# Minibinder edits against endoribonuclease YbeY

The target was endoribonuclease YbeY from an Opitutae bacterium, possibly a single domain of it.

Target sequence: MREPPSKLRLAISNRCDRLSFRDPEVMLFFHALFAAKTTVLHGDLSIVFLDDAEISDLHGRFLKEPIPTDVITFPGDAQEGFAGEICVSAETAWRESEERNIPFSRELCLYLAHGWLHLNGYDDCDEMDRLTMREAETEVLASAEKKGPLPAFSFS

Starting binder: LKKLIAAVRGKKLEADEDDEEDEDGELIRLVIILYREFSKQSASTGEIVSIQHVYLEAKKILAAR

Predicted structure:
């Protein structure tokens, strides 16, 4: 019997009162992302859902831009057994999904995939990097959807 | 962990030219220290340490000063 390599432990923290979801669905989504693209990351991966106020605070303190943003990632440190942390604003995802008339769950999953790809070395600093990132996002989301529906996020 | 913070900022880890390290720098140094301490504790409890959580604890410590 062959066991698949599993090098990541997930923790999920919901700090956005208006956001609802079921943890196992988010766990399955990340496992599908892990399967879609080979990763060298191992250790603890932390996922945090925030509102605009909390992510703006992080954005200001760590990046000196105290405005809302969609995703902030903290890279890991292999010596510490830390794969990284992905922080997303569910409130930003809700606003963007309403403005663009797309499903909220798809927008928020895009933020999670974006953060995951950032931890794996993708970037979006220039136009070439942004195009490469978008292609990768499309690929990993399509791969995850083949395995099952995206997590059912709701925002109240 | 200093490398982690520098990567997040996307810029050099240098203090302002004219002044001592600012309030954000003190907070970030505390986050690094606490992350290491929480990580040692988590080895015995099995809990995963969140940078966001450590950040909230660091803010509490500085506010109490």
């Amino acid at each position: 019997m062959r066991e698949p390599p599993s090098k990541l432990r997930l923790a999920i923290s919901n700090r956005c009162d208006r956001l609802s979801f079921r943890d196992p669905e988010v766990m399955l989504f990340f496992h599908a992302l892990f399967a879609a693209k080979t990763t060298v990351l191992h250790g603890d991966l932390s996922i945090v859902f925030l509102d605009d106020a909390e992510i703006s605070d992080l954005h200001g303190r760590f990046l000196k831009e105290p405005i809302p943003t969609d995703v902030i990632t903290f890279p890991g440190d292999a010596q510490e057994g830390f794969a990284g942390e992905i922080c997303v604003s569910a409130e930003t995802a809700w606003r963007e999904s309403e403005e663009r008339n797309i499903p909220f769950s798809r927008e928020l999953c895009l933020y999670l995939a974006h953060g995951w790809l950032h931890l794996n070395g993708y970037d979006d600093c220039d136009e070439m990097d942004r195009l490469t990132m978008r292609e990768a996002e499309t690929e990993v989301l399509a791969s995850a959807e083949k395995k099952g529906p995206l997590p059912a996020f709701s925002f109240s | 962990l200093k490398k982690l913070i520098a990567a997040v900022r996307g810029k050099k880890l240098e203090a302002d030219e004219d002044d001592e390290e600012d309030e954000d720098g003190e907070l970030i140094r505390l986050v690094i220290i606490l992350y290491r301490e929480f990580s040692k504790q988590s080895a015995s409890t099995g809990e995963i340490v969140s940078i966001q959580h450590v950040y909230l604890e660091a803010k509490k410590i500085l506010a109490a000063r």

All structures and outcomes here reflect a model's predictions, not laboratory measurements.

## Strand 1 and helix 2

With I5L and Q52E, the complex was predicted to form far less readily. Binder I5 had rested on target F62, while Q52 had touched target V48 and L50 and hydrogen-bonded to E85 through its backbone. The mutant had no reliable pose, perhaps because it brought a negative charge near E85.

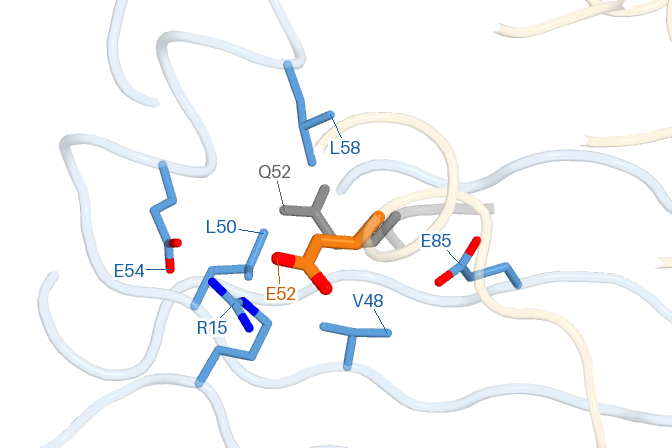
Q52E beside target V48, L50 and E85, with the old side chain gray, the new one orange and target residues blue, as in all close-ups. Throughout, dashed lines are the polar contacts of just the one model drawn; the text goes by what most predictions agree on, which may be fewer bonds.

Introduced into the starting binder, A7Y and Y55F gave a much higher predicted affinity. The pose shifted, and where binder A7 had grazed target P75, Y7 lay against P75 and H118 and formed a backbone hydrogen bond with T73. F55 gave up the hydrogen bond to target D57 but kept its packing on D57, L58, R61 and F62. The added aromatic surface plausibly helped, though neither edit was tested alone. Both were carried forward.

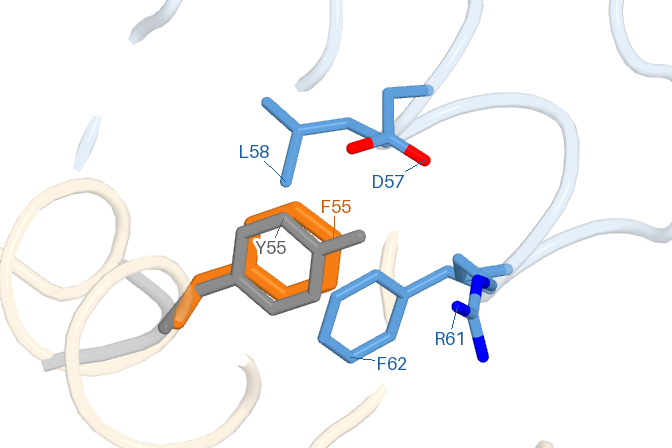
Y55F among target D57, L58, R61 and F62.

The model said S50Y and K59Y greatly weakened the interface relative to the best design so far. Binder S50 had hydrogen-bonded to target E85, and K59 had formed a salt bridge with target D57. No dependable pose emerged, possibly because bulky rings could not replace those polar links.

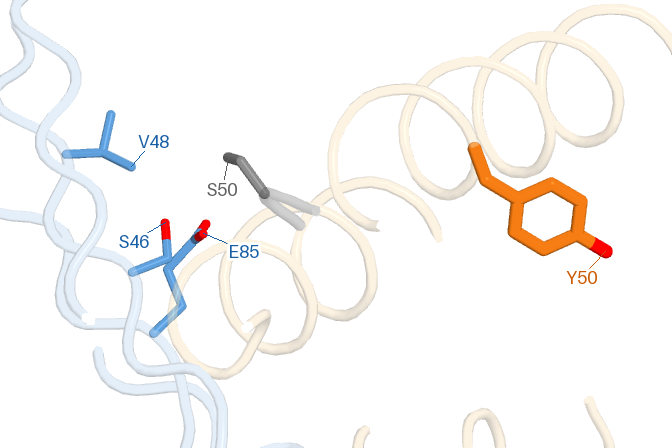
S50Y on the earlier pose, near target S46, V48 and E85.

S50F and F55H made for a far worse predicted binder, with no settled placement. Phenylalanine could not supply binder S50's hydrogen bond to target E85, and the more polar histidine may have suited target L58 and F62 poorly.

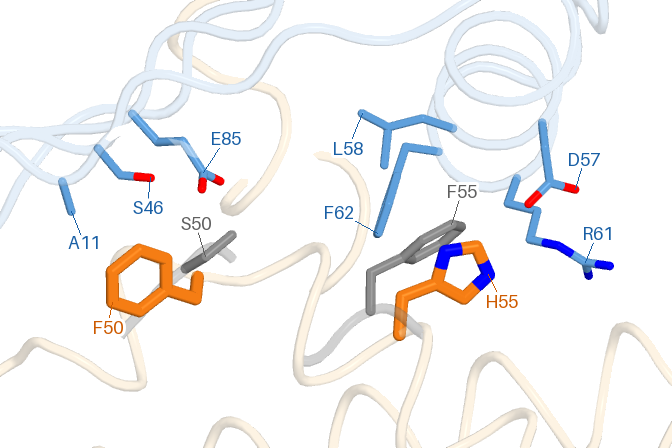
F55H and S50F with target L58, F62, E85 and their neighbours.

## The loops and neighbouring packing sites

After E21D and I48V, the complex was expected to form much less readily. Binder position 21 had no lasting contact either way. The shorter valine at 48 still touched target R9, A11 and D44 but lost L10. The pose moved and binder Y7 lost its backbone bond to target T73, suggesting that a small loop change could unsettle a distant anchor.

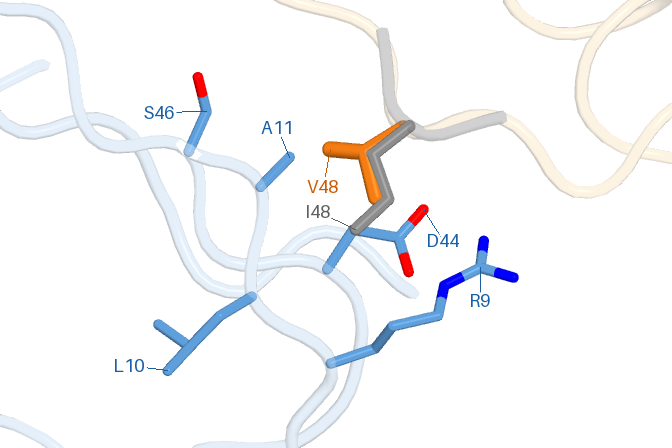
I48V against target R9, L10, A11 and D44.

L4I and F55R sharply lowered the predicted affinity and left the pose uncertain. Binder L4 had leaned on target F62 and F74. Arginine at 55 replaced a well-packed ring with a positive charge near target R61, a plausible source of repulsion.

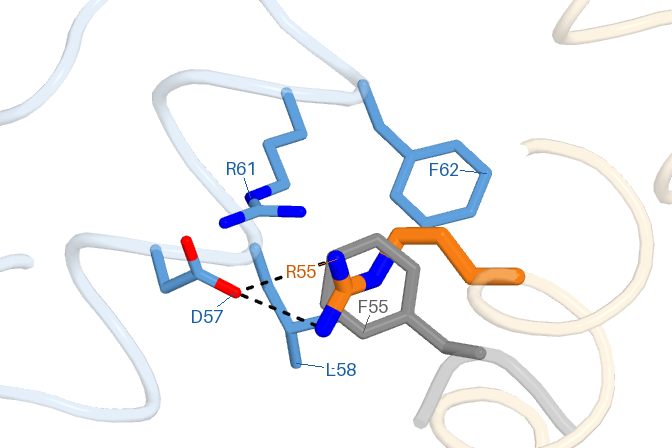
F55R beside target D57, L58, R61 and F62.

According to the model, I5K and I51M badly weakened the interface, and no convincing complex resulted. Binder I5 had touched target P75, while I51 had sat against target F74, F82 and E85, with a backbone bond to E85. Flexible methionine may have filled that site less well than branched isoleucine.

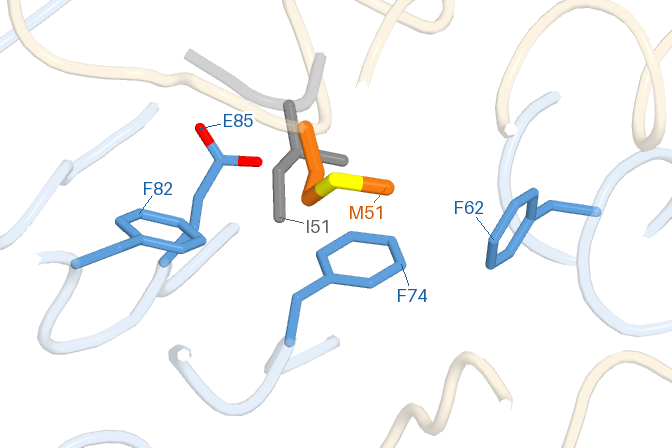
I51M among target F62, F74, F82 and E85.

Against the target, Y7M and Q52D made for a much poorer binder in the prediction, without a trustworthy pose. Methionine removed the binder ring that had covered target P75 and H118. Aspartate, like glutamate earlier, put an acid by target V48, L50 and E85. Either could have been responsible.

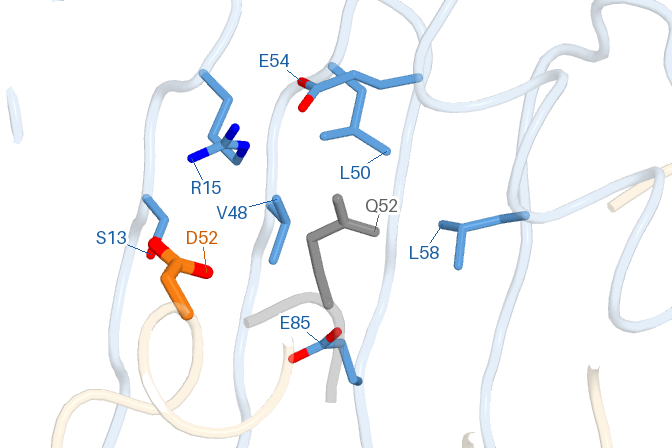
Q52D on the earlier pose, near target V48, L50, L58 and E85.

## Polar contacts and the edges of the interface

With L4R and D22E, the complex was predicted to form less readily. Binder E22 preserved the salt bridge to target K64. R4 found a new one with target D123 but abandoned F62 and F74, so the charge pair apparently did not repay the lost hydrophobic packing.

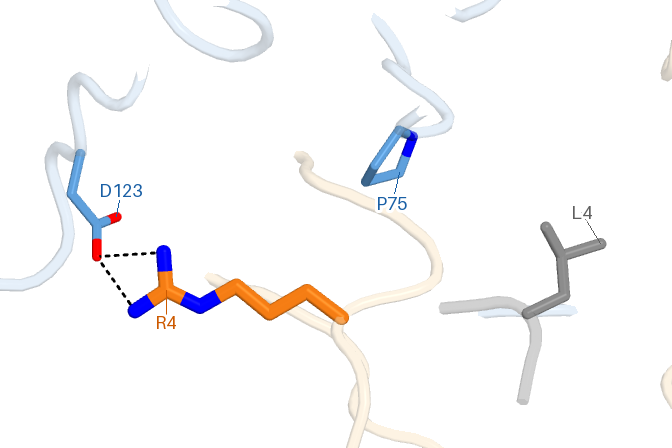
L4R near target P75 and D123, with the old binder laid onto the new pose.

Introducing I5Q and D24E reduced the predicted affinity. Binder Q5 only brushed target P75, on which isoleucine had packed. E24 retained the salt bridge to target R61 but lost the one to K64, suggesting that the shorter aspartate was better placed to engage both.

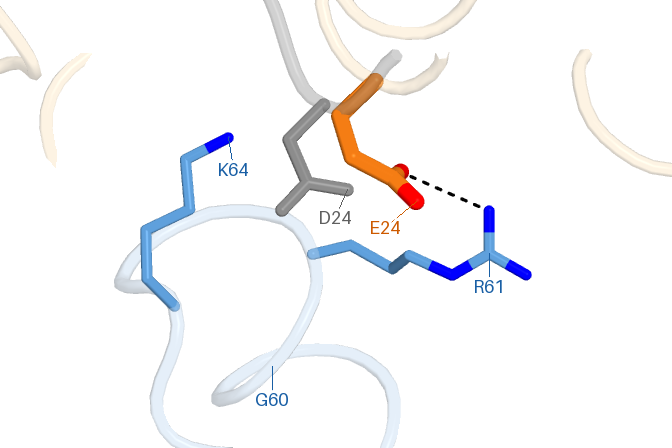
D24E beside target G60, R61 and K64.

The model said E17I and Q52T left the interface about as strong, and neither edit was kept. Binder position 17 stayed free of persistent contacts. T52 held on to target V48 and the backbone bond to E85, and an extra hydrogen bond to E85 may have offset its loss of L50 and L58.

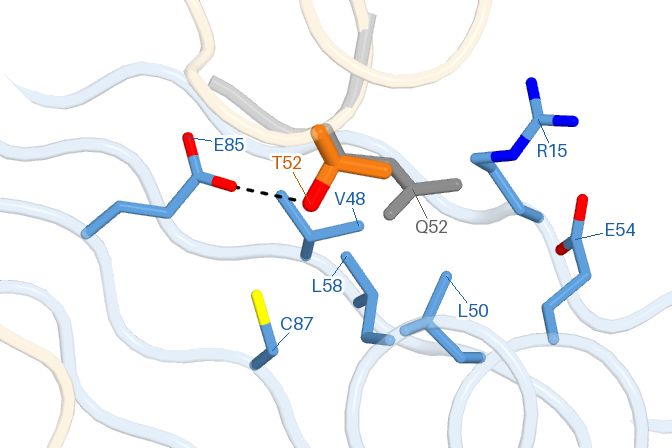
Q52T among target V48, L50, L58 and E85.

D24Y and S50V made for a far weaker predicted binder that could not be placed with confidence. The edits removed both the binder charge that paired with target R61 and K64 and the hydroxyl that bonded to E85, and their effects could not be separated.

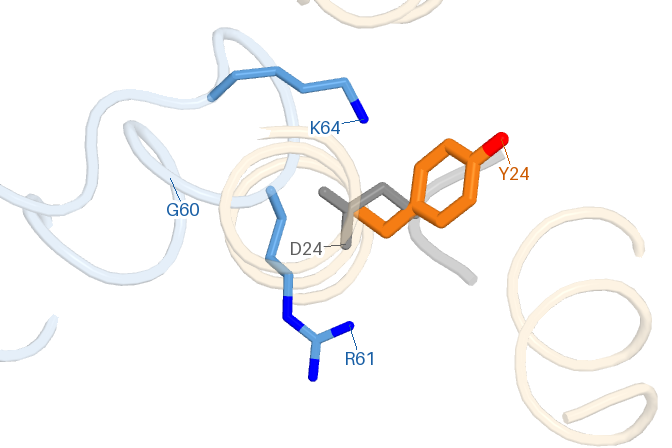
D24Y on the earlier pose, near target G60, R61 and K64.

After K12A and Y35V, complex formation was computed to be less favorable. Binder position 12 had no regular partner before or after, whereas valine at 35 lost the tyrosine's contact with target F82, probably for lack of reach. The pose shifted, again breaking binder Y7's bond to target T73.

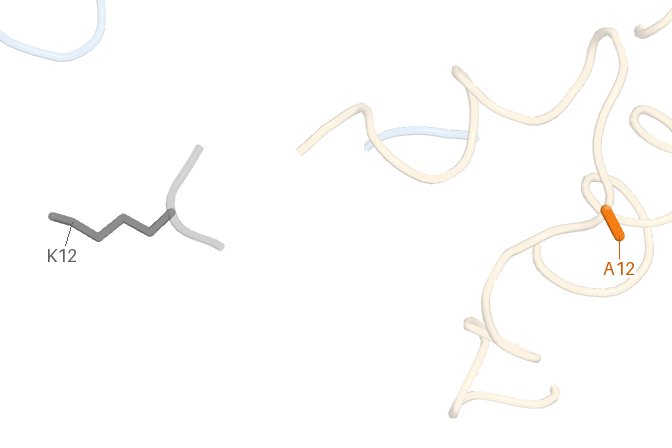
K12A, with the old binder laid onto the new pose and no target residue close enough to draw.

D22E and K59R gave a steep drop in predicted affinity and no credible pose. The original binder residues had formed salt bridges with target K64 and D57, respectively. E22 had managed its bridge in an earlier mutant, which cast suspicion on R59, but both charges were conserved and the contacts did not explain the result.

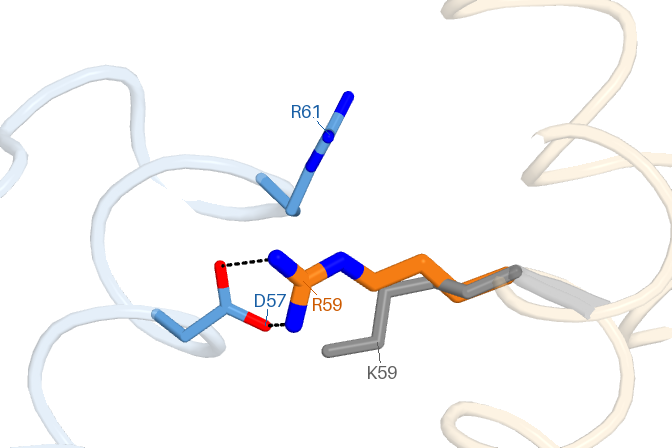
K59R beside target D57 and R61.

## The surfaces around target L63, L50 and F82

The model said V8F and Q52Y strengthened the interface. Binder F8 met the same target residues as valine had, H59, L63, T69 and I72, presumably covering them more fully. Y52 kept glutamine's contacts with target V48, L50, L58 and E85 and extended to R15 and E54. Both edits entered the best design so far, though their separate contributions were unknown.

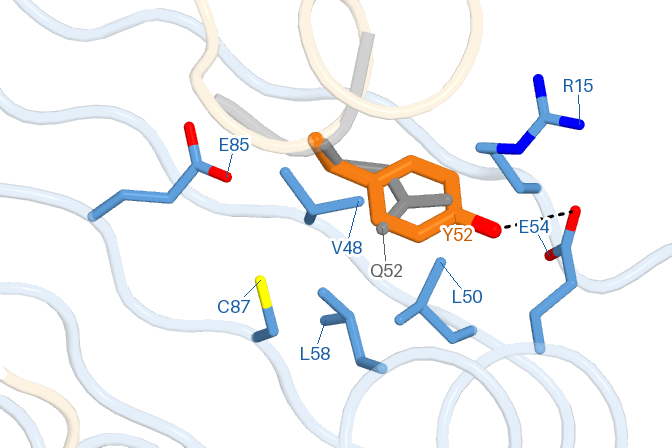
Q52Y among target R15, V48, L50, E54, L58 and E85.

A6E and Y35L made for a worse predicted binder. Binder position 6 lost its contact with target F74, and position 35 lost F82, as it had with valine. In the shifted pose, the binder's N-terminal backbone hydrogen-bonded to target D77, which seemingly did not compensate.

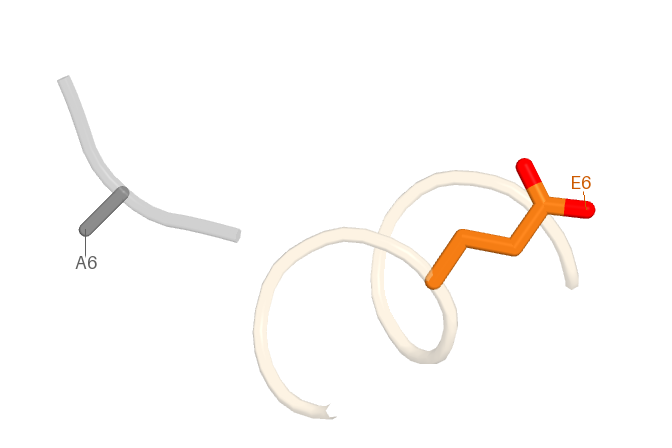
A6E, with the old binder laid onto the new pose and no target residue close enough to draw.

With I5K and L13F, the complex was predicted to form more readily, and both edits were carried forward. Binder K5 still packed on target P75, probably through its aliphatic stem. F13 added target F62 to leucine's contact with L63, while binder F8 gained F62 and K11 gained L63, suggesting a tighter hydrophobic cluster. The tolerance for K5 also pointed to I51M as the earlier problem, although the background had since changed.

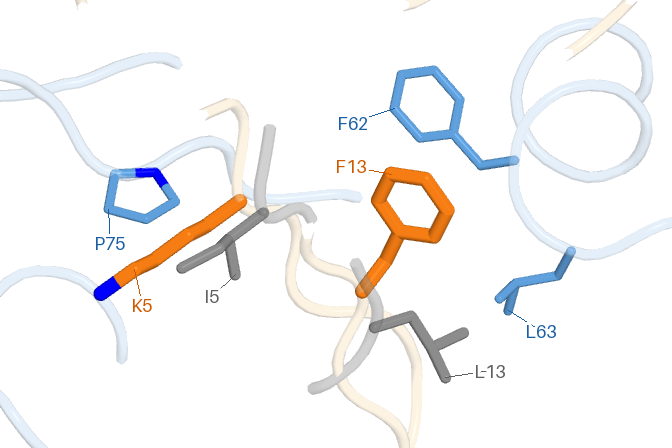
I5K and L13F with target F62, L63 and P75.

Introduced together, I28A and S50M severely compromised the predicted affinity. Binder A28 no longer reached target F62, and M50 traded the hydrogen bond to target E85 for contact with S13. Binder F13 and I48 also lost target L63 and L10, respectively, so the damage appeared to spread beyond the edited sites.

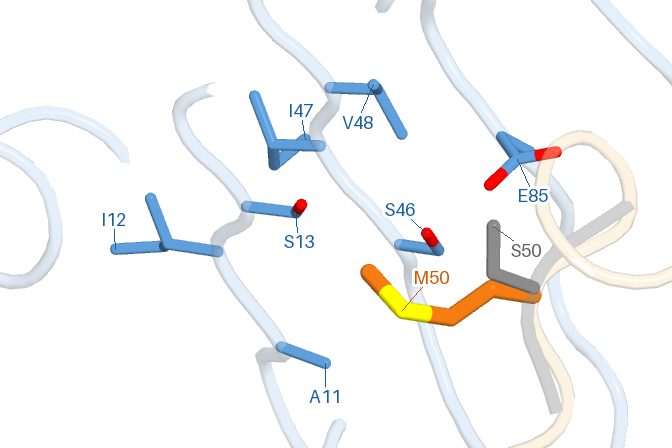
S50M near target A11, S13, S46, V48 and E85.

## The whole interface

The best design overall carried I5K, A7Y, V8F, L13F, Y52 in place of glutamine and F55 in place of tyrosine. It had a confidently modelled interface and was predicted to bind far better than the starting design.

Final binder: LKKLKAYFRGKKFEADEDDEEDEDGELIRLVIILYREFSKQSASTGEIVSIYHVFLEAKKILAAR

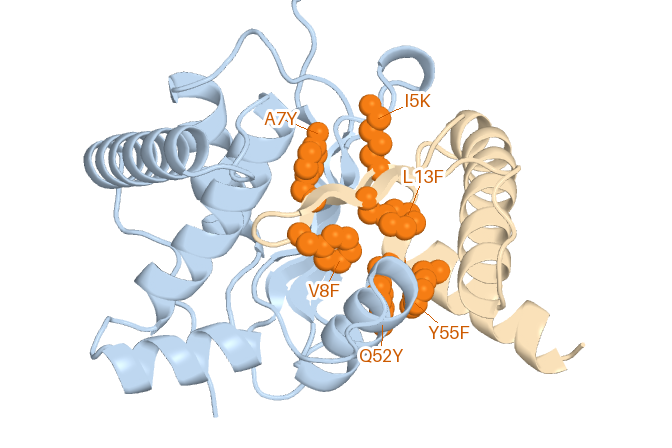
The final complex, with the target pale blue, the binder pale orange and side chains that differ from the start as orange spheres.

Because the edits came in pairs, preferences at single positions remain inferences. The predictions favored aromatic and aliphatic cover for the target's hydrophobic patches: binder L4, F8, F13 and I28 around target F62 and L63, Y7 on P75 and H118, and F55 on L58 and R61. Binder Y35 and I51 covered target F82, Y52 spanned V48 and L50, and I48 reached L10. Position 5 accepted lysine.

They also favored keeping the polar anchors: backbone bonds from binder Y7 to target T73 and from I51 and Y52 to E85, a small hydroxyl at 50 for E85, aspartates at 22 and 24 for K64 and R61, and lysine at 59 for D57. In the final model, binder R9, K11 and K12 also paired with acidic target residues.

The predictions disfavored mutants with larger or nonpolar replacements for binder S50, acids at 52, histidine or arginine at 55, charges at 4 or 6, and smaller side chains at 28, 35 or 48.